Side-chain recognition in a minibinder for an Enterococcus DUF1541 protein

The target was a DUF1541 domain-containing protein from Enterococcus, possibly represented here by a single domain. The binder was a 70-residue minibinder.

Target sequence: MITSERNRNKNNQADLKKAQQPKFQIDEQVTVTTGYSPGTQAMTGKIAGSYDTRAYTVTYQPTNGQPLVVNYKWIIQEEIVDSPKEKLTNGKMVLLNADHQIGMEGAKAVIESSISTTVYKIEYPELANETGTHQVWMIEEDLMQPGNE

Starting binder: MSADELEEKLDLLEEYLRQVERGEIPIEPPPSFSRFLEENFDEVLRTNPRLAPYREVARRILRRRAAARQ

Predicted structure:
């Protein structure tokens, strides 16, 4: 039986507004600066999408019994159940309509912070299928051009 | 805030405190919980007996936050 997992692609935010003046272009190679420490390997990938929206950090309780995820970056406005267009204030309780990680879909979350910005989706090399979790949405400060000054 | 939203926030706070006590997550609180605890600690514990077991964990969180403000 063919699964209905394609229905989750409607949750890829059909209402997303494509970025009008993105700093990074589609297919541009970028280096992920988030989580970088001296002596560790910085991740690189290419821009697969860019959108203008509001990005939030959230704290949420996974539905699968895993520990609470604190200050998760990033959930976008379109990934919040019944979200209005205006900014959700810090401390607001919401339900997540996203599946970046197992247990996230339908989880209860609290809004920790927000920023209106361009968000980027990164496509990693084949190594992205190995162990490790990658941030789904990046903002400009999470990225840099490799070797460009 | 509605009474239902407050109850949901208290549910999440209880779960956070439990997980810190059990060592499942780091003690450093997100801003939403630290602010709520700082502003409401004594009243929250008095009116929500289900949180009473976590009094010492909550005090540790507040002490760490107070020290970080120095």
């Amino acid at each position: 039986m063919i699964t209905s997992e394609r229905n989750r692609n409607k949750n890829n935010q059909a209402d997303l507004k494509k970025a009008q003046q993105p700093k990074f272009q589609i297919d541009e190679q970028v280096t992920v600066t988030t989580g970088y420490s001296p002596g560790t390997q910085a991740m690189t990938g290419k821009i697969a999408g860019s959108y203008d929206t509001r990005a939030y950090t959230v704290t949420y309780q996974p539905t699968n019994g895993q520990p609470l995820v604190v200050n998760y970056k990033w959930i976008i406005q379109e990934e919040i159940v019944d979200s209005p267009k205006e900014k959700l204030t810090n401390g607001k309780m919401v339900l997540l309509n996203a599946d970046h990680q197992i247990g996230m879909e339908g989880a209860k979350a609290v809004i920790e912070s927000s920023i209106s910005t361009t968000v980027y989706k990164i496509e990693y090399p084949e190594l992205a299928n190995e162990t490790g979790t990658h941030q789904v949405w990046m903002i400009e400060e999470d990225l840099m051009q490799p070797g460009n000054e | 805030m509605s009474a239902d939203e407050l109850e949901e926030k208290l549910d999440l706070l209880e779960e956070y405190l439990r997980q810190v006590e059990r060592g499942e997550i780091p003690i450093e609180p997100p801003p939403s919980f630290s602010r709520f605890l700082e502003e409401n600690f004594d009243e929250v514990l008095r009116t929500n007996p289900r949180l009473a077991p976590y009094r010492e964990v909550a005090r540790r969180i507040l002490r760490r936050r107070a020290a970080a403000r120095q």

The target's site comprised strand residues Thr59 to Gln61, Gly91 to Met93, Lys108 to Val110 and Glu112, with loop residues Pro67, Leu68, Val70 and Asn71. The binder met it with its first helix, a loop and the start of its second helix. Every structure and every verdict on binding came from computation rather than measurement. Each design was made from the running best, initially the starting binder.

Design 1. The Q19Y+I25L change was predicted to hurt binding greatly. In the first helix, Gln19 had hydrogen-bonded to the target's Gln61 and Leu68 backbone, whereas tyrosine only rested against the target's Pro67. Loop position 25 remained peripheral. The ring probably could not replace the amide's bonding geometry.

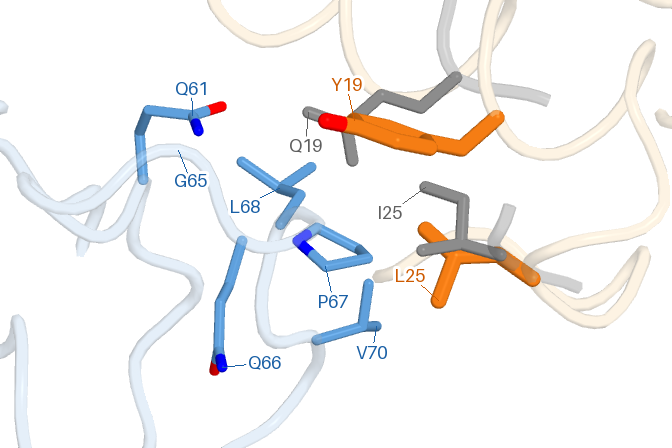
Q19Y+I25L near the target's Gln61, Pro67 and Leu68, with old side chains gray, new ones orange and target residues blue. Only one of the repeated predictions is pictured each time, with dashes for its possible hydrogen bonds; only those that persist from model to model count as bonds in the text.

Design 2. Against the target, the K9R+L12P variant was predicted to perform far worse than the running best. No reliable pose emerged. The binder's Leu12 had lain against the target's Leu68, Met93 and Val110. Proline probably disturbed both this hydrophobic contact and the first helix, obscuring any effect of Arg9.

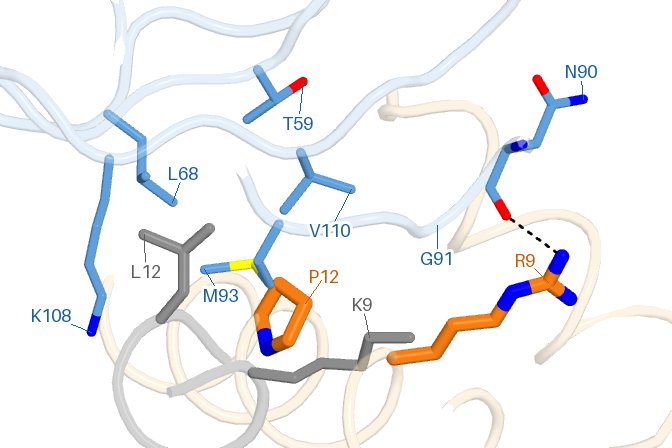
K9R+L12P near the target's Leu68, Gly91, Met93 and Val110.

Design 3. With E8L+Q19E, predicted affinity worsened. The binder's Leu8 gained packing on the target's Met93, but Glu19 lost the hydrogen bond to the target's Gln61, and Lys9 its bond to the target's Gly91 backbone. Glutamate has glutamine's shape without its donor group, which may explain part of the decline.

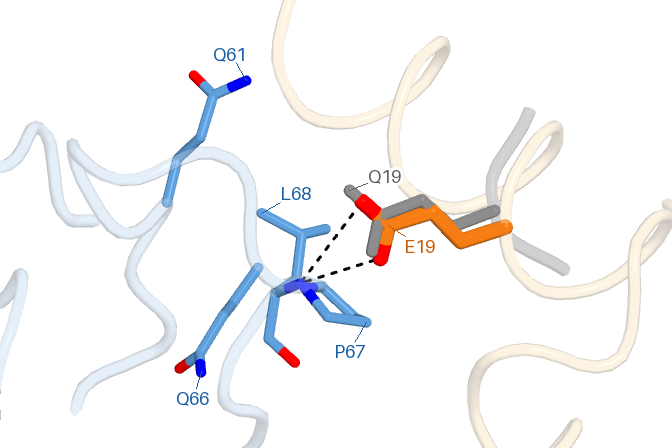
Q19E near the target's Gln61, Pro67 and Leu68.

Design 4. Relative to the running best, E24I+E28N probably bound better, according to the prediction. Both mutations removed a charge from the binder's loop. Ile24 met the target's Pro67 as glutamate had, plausibly offering its nonpolar ring a better partner, while Asn28 only grazed the target's Val70. The binder's Leu12 also gained contact with the target's Gln61. Neither mutation could be credited alone, and both were carried forward.

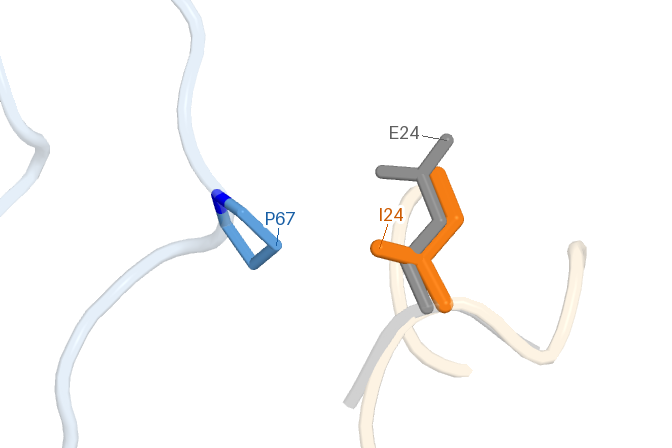
E24I beside the target's Pro67.

Design 5. Introducing K9L+E15D left predicted binding about steady. In the first helix, Leu9 kept lysine's contact with the target's Met93 but gave up the hydrogen bond to its Gly91, and the shorter Asp15 drew back from the target's Gln61. Both lost contacts appeared dispensable, or were offset. The pair was not retained.

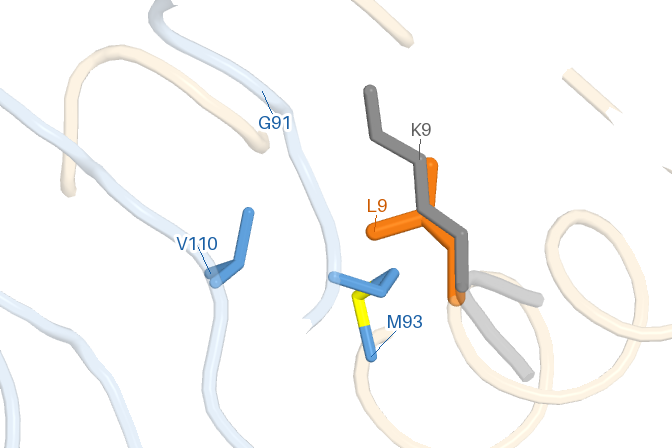
K9L near the target's Gly91, Met93 and Val110.

Design 6. The binder with L12F+Y16M was predicted to underperform the running best by a wide margin. Phe12 reached the target's Thr59 and Tyr60, and Met16 preserved contact with its Leu68. However, the binder's Glu5 lost its packing and backbone hydrogen bond at the target's Met93. The larger ring may have pushed the helix out of place.

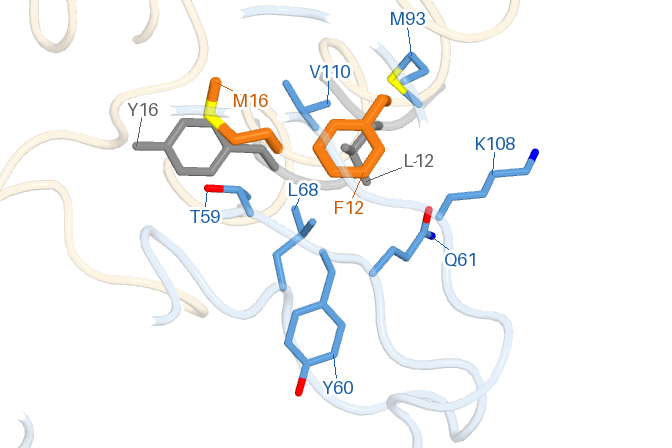
L12F+Y16M near the target's Thr59, Tyr60, Leu68 and Met93.

Design 7. The K9F+F33W change was predicted to hurt binding severely. Phe9 lay on the target's Met93, without lysine's hydrogen bond. In the second helix, Trp33 added packing on the target's Val110 and a hydrogen bond to its Glu112. The binder's Leu12 and Ser32 both lost that valine, and Glu5 its bond to the target's Met93, suggesting that the indole crowded out established contacts.

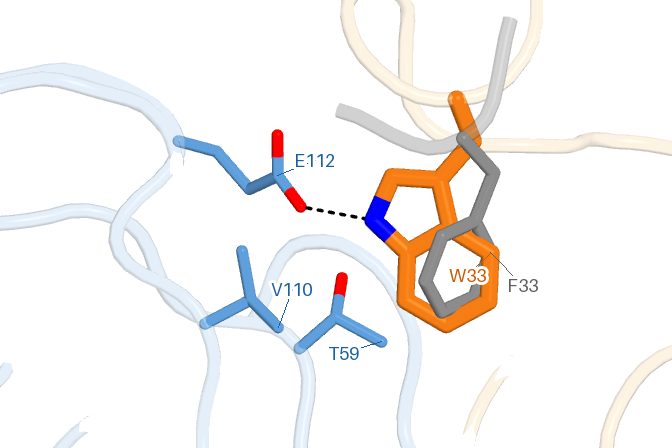
F33W near the target's Thr59, Val110 and Glu112.

Design 8. The K9I+S32N variant performed far worse than the running best in the prediction. Ile9 retained only contact with the target's Met93. Asn32 kept serine's hydrogen bonds to the target's Glu112 but left Val110 for the target's Asn90, Gly91 and Ile111 backbone. The binder's Glu5 came away from the target's Met93, and Pro30 from its Thr59, so the new contacts may have cost the overall fit.

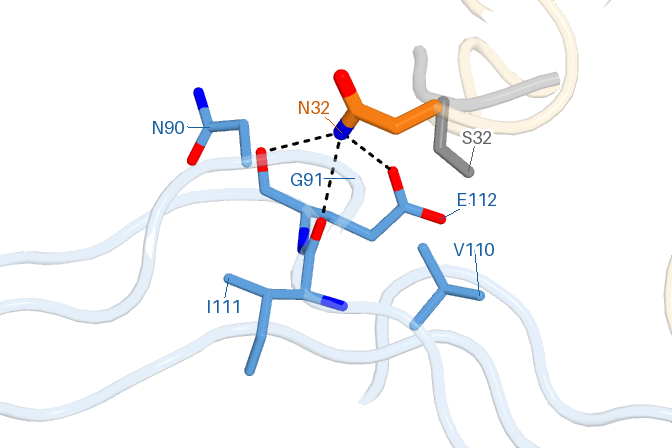
S32N near the target's Asn90, Gly91, Ile111 and Glu112.

Design 9. For E8Q+L12E, computed affinity worsened sharply. The complex could not be modelled with confidence. Gln8 was a conservative replacement, but Glu12 put a carboxylate where leucine had met the target's Leu68, Met93 and Val110. The cost of burying a charge was the likelier cause.

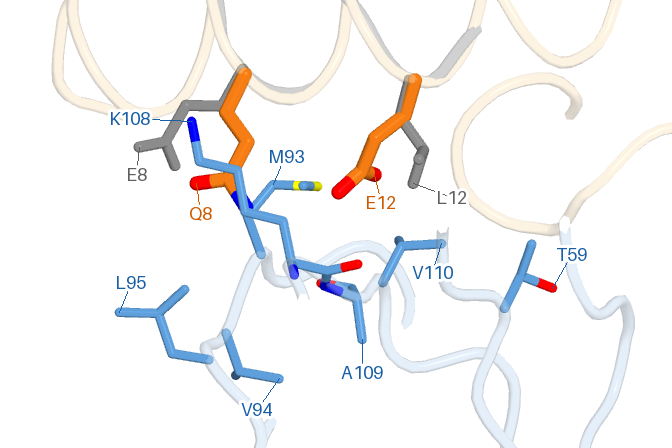
E8Q+L12E, laid onto the earlier design's pose, near the target's Met93, Lys108 and Val110.

Design 10. Relative to the running best, Y16H+P31Y was expected to bind much worse. Its placement was uncertain. The binder's Tyr16 had covered the target's Leu68, while Pro31 only skirted the target's Asn71 and Glu112. A smaller, more polar ring at 16, or the loss of a rigid proline where the second helix began, could have been responsible.

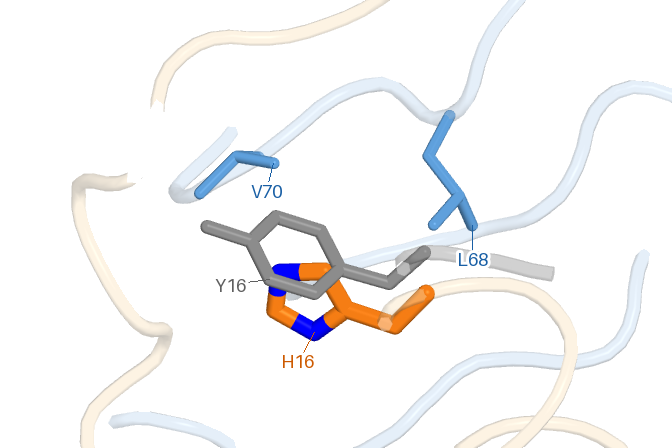
Y16H near the target's Leu68 and Val70.

Design 11. Introducing E15Q+Y16N gave much looser predicted binding. No dependable pose was found. The binder's Glu15 had touched the target's Gln61, but shortening it had been tolerated in design 5. Suspicion therefore fell on Asn16, a small polar substitute for the ring that had covered the target's Leu68.

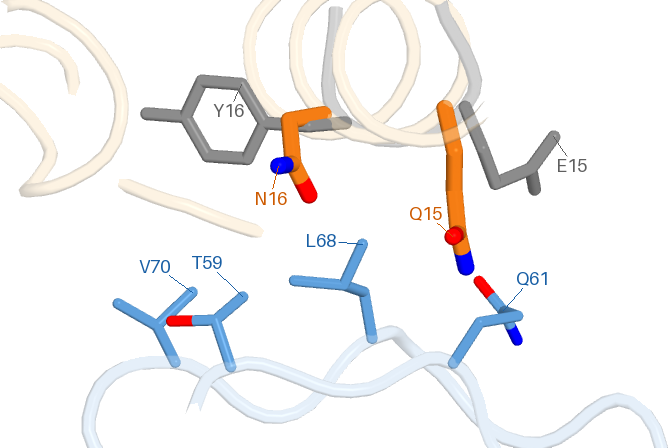
E15Q+Y16N, laid onto the earlier design's pose, near the target's Gln61, Leu68 and Val70.

Design 12. The binder with I24V+F33S fell far short of the running best in predicted binding. Its pose was unresolved. Valine shortened the side chain facing the target's Pro67, and serine removed the ring that had rested on its Thr59. The latter, larger loss may also have loosened the binder's own fold.

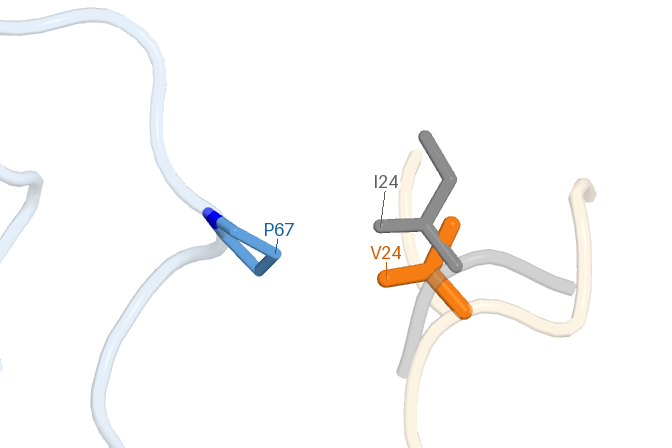
I24V, laid onto the earlier design's pose, beside the target's Pro67.

Design 13. The E5K+E8L change was predicted to hurt binding badly. The binder's Glu5 had formed a salt bridge with the target's Lys92 and a hydrogen bond to its Met93 backbone. Lys5 held no lasting contact, although Leu8 stayed on the methionine. Charge reversal probably turned attraction into repulsion at this end of the helix.

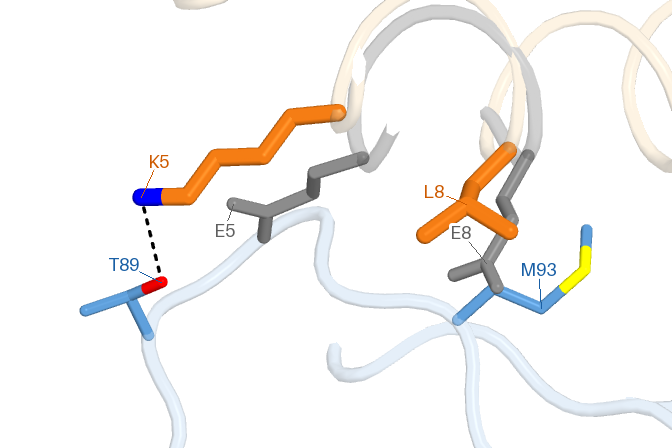
E5K+E8L near the target's Thr89 and Met93, with the old binder laid onto the new pose.

Design 14. Against the target, the L12F+P31H variant was computed to perform far worse than the running best. Phe12 kept leucine's partners and added the target's Thr59, Tyr60 and Lys108, while His31 stayed marginal. As in design 6, the binder's Glu5 lost its hold on the target's Met93. This recurrence suggested that phenylalanine was too bulky at 12.

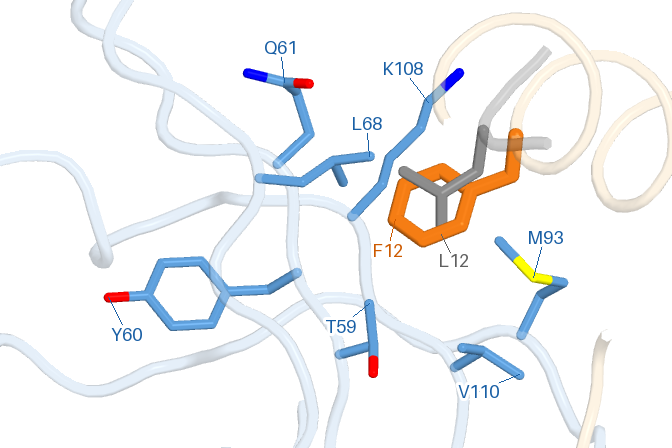
L12F near the target's Thr59, Tyr60, Met93 and Lys108.

Design 15. With E8V+K9E, predicted affinity worsened greatly. Both new side chains touched the target's Met93, but position 9 no longer bonded to the target's Gly91, and the binder's Glu5 lost its contacts with the methionine. An acid beside that nonpolar residue, or valine's poor helix propensity, may have contributed.

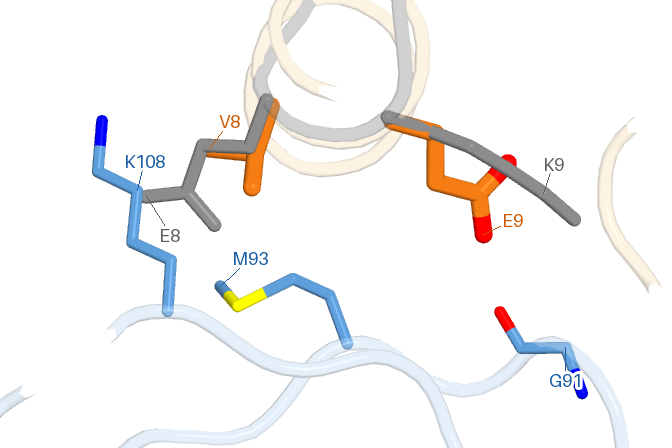
E8V+K9E near the target's Gly91, Met93 and Lys108.

Design 16. Relative to the running best, L12K+S32D was predicted to bind far worse. No trustworthy pose resulted. Lys12 would have carried a charge into the target's hydrophobic patch, and Asp32 would have faced the target's like-charged Glu112, serine's hydrogen-bond partner. Either could have sufficed.

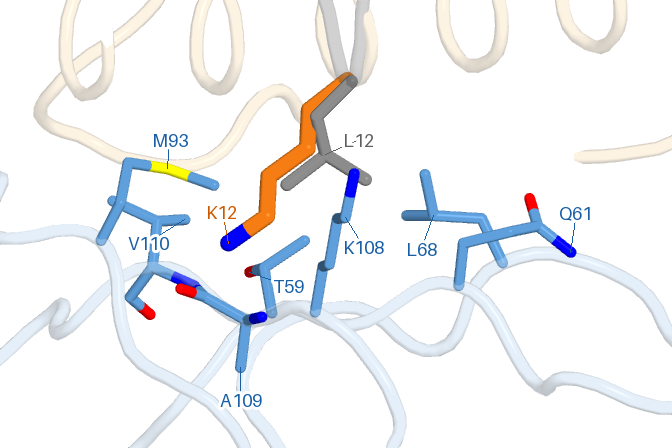
L12K, laid onto the earlier design's pose, near the target's Leu68, Met93 and Val110.

Design 17. Introducing K9F+E15N gave tighter predicted binding. Phe9 exchanged lysine's hydrogen bond to the target's Gly91 for packing across its Met93 and Val110. Asn15 eased away from the target's Gln61, and the binder's Leu12 gained the target's Tyr60. Broader hydrophobic cover was a plausible cause, though the mutations were not separated. The poor showing of K9F in design 7, where it missed the valine, thus probably reflected its pairing with F33W. Both new mutations were carried forward.

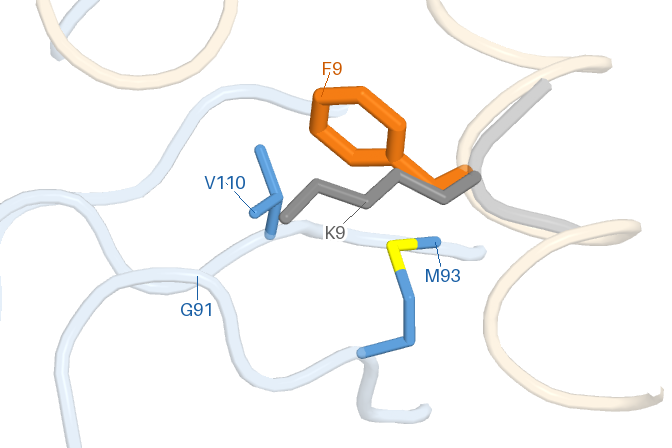
K9F near the target's Gly91, Met93 and Val110.

Design 18. The binder with E5I+P30Q was predicted to underperform the running best substantially. Ile5 only brushed the target's Met93, forfeiting both the salt bridge and the hydrogen bond. In the loop, Gln30 kept proline's contacts with the target's Val70 and Glu112 but lost its Thr59. The missing polar anchor and a more flexible loop may both have mattered.

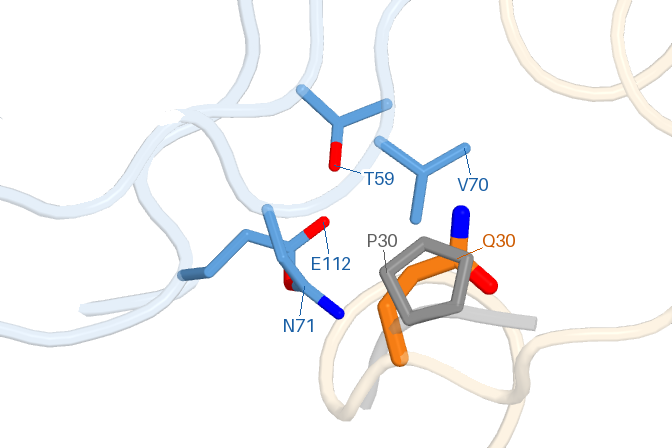
P30Q near the target's Thr59, Val70 and Glu112.

The overall best was design 17, carrying K9F+E15N+E24I+E28N. It was predicted to bind far better than the starting binder, through a confidently modelled interface.

Final binder: MSADELEEFLDLLENYLRQVERGIIPINPPPSFSRFLEENFDEVLRTNPRLAPYREVARRILRRRAAARQ

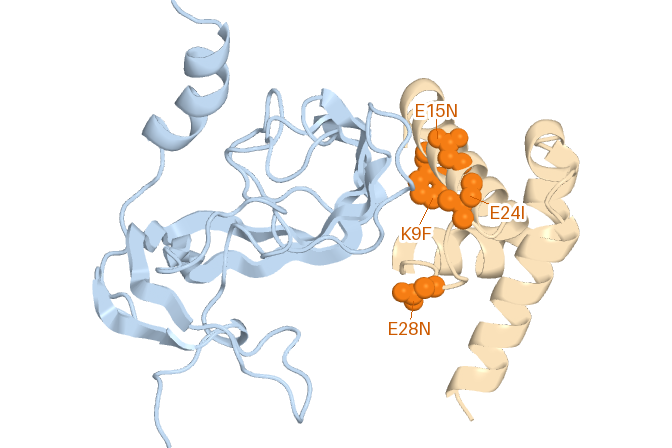
The whole final complex, with the target pale blue, the binder pale orange and side chains that differ from the start as orange spheres.

Because mutations came in pairs, the preferences of single positions remained inferences. The predictions favored a closely fitted hydrophobic centre: the binder's Leu12 against the target's Leu68, Met93 and Val110, with Phe9 covering the latter two. Tyr16 lay over the target's Leu68 and Val70, Ile24 on its Pro67, and Pro30 and Phe33 on its Thr59.

Around this centre, they favored well-matched polar groups. The binder's Glu5 supplied an acid for the target's Lys92 and Met93 backbone, and Glu8 paired with the target's Lys108 in the final model. Gln19 offered an amide to the target's Gln61 and Leu68 backbone, and Ser32 a small, neutral partner for its Glu112. Binder positions 15 and 28 accepted asparagine with little target contact.

The predictions disfavored designs with proline, charge or an aromatic ring at binder position 12, loss of the acid at 5 or the amide at 19, replacement of Tyr16, a larger residue at 32, or a much larger or smaller one at 33. Added contacts were not favored when they came at the expense of Glu5's hold on the target's Met93.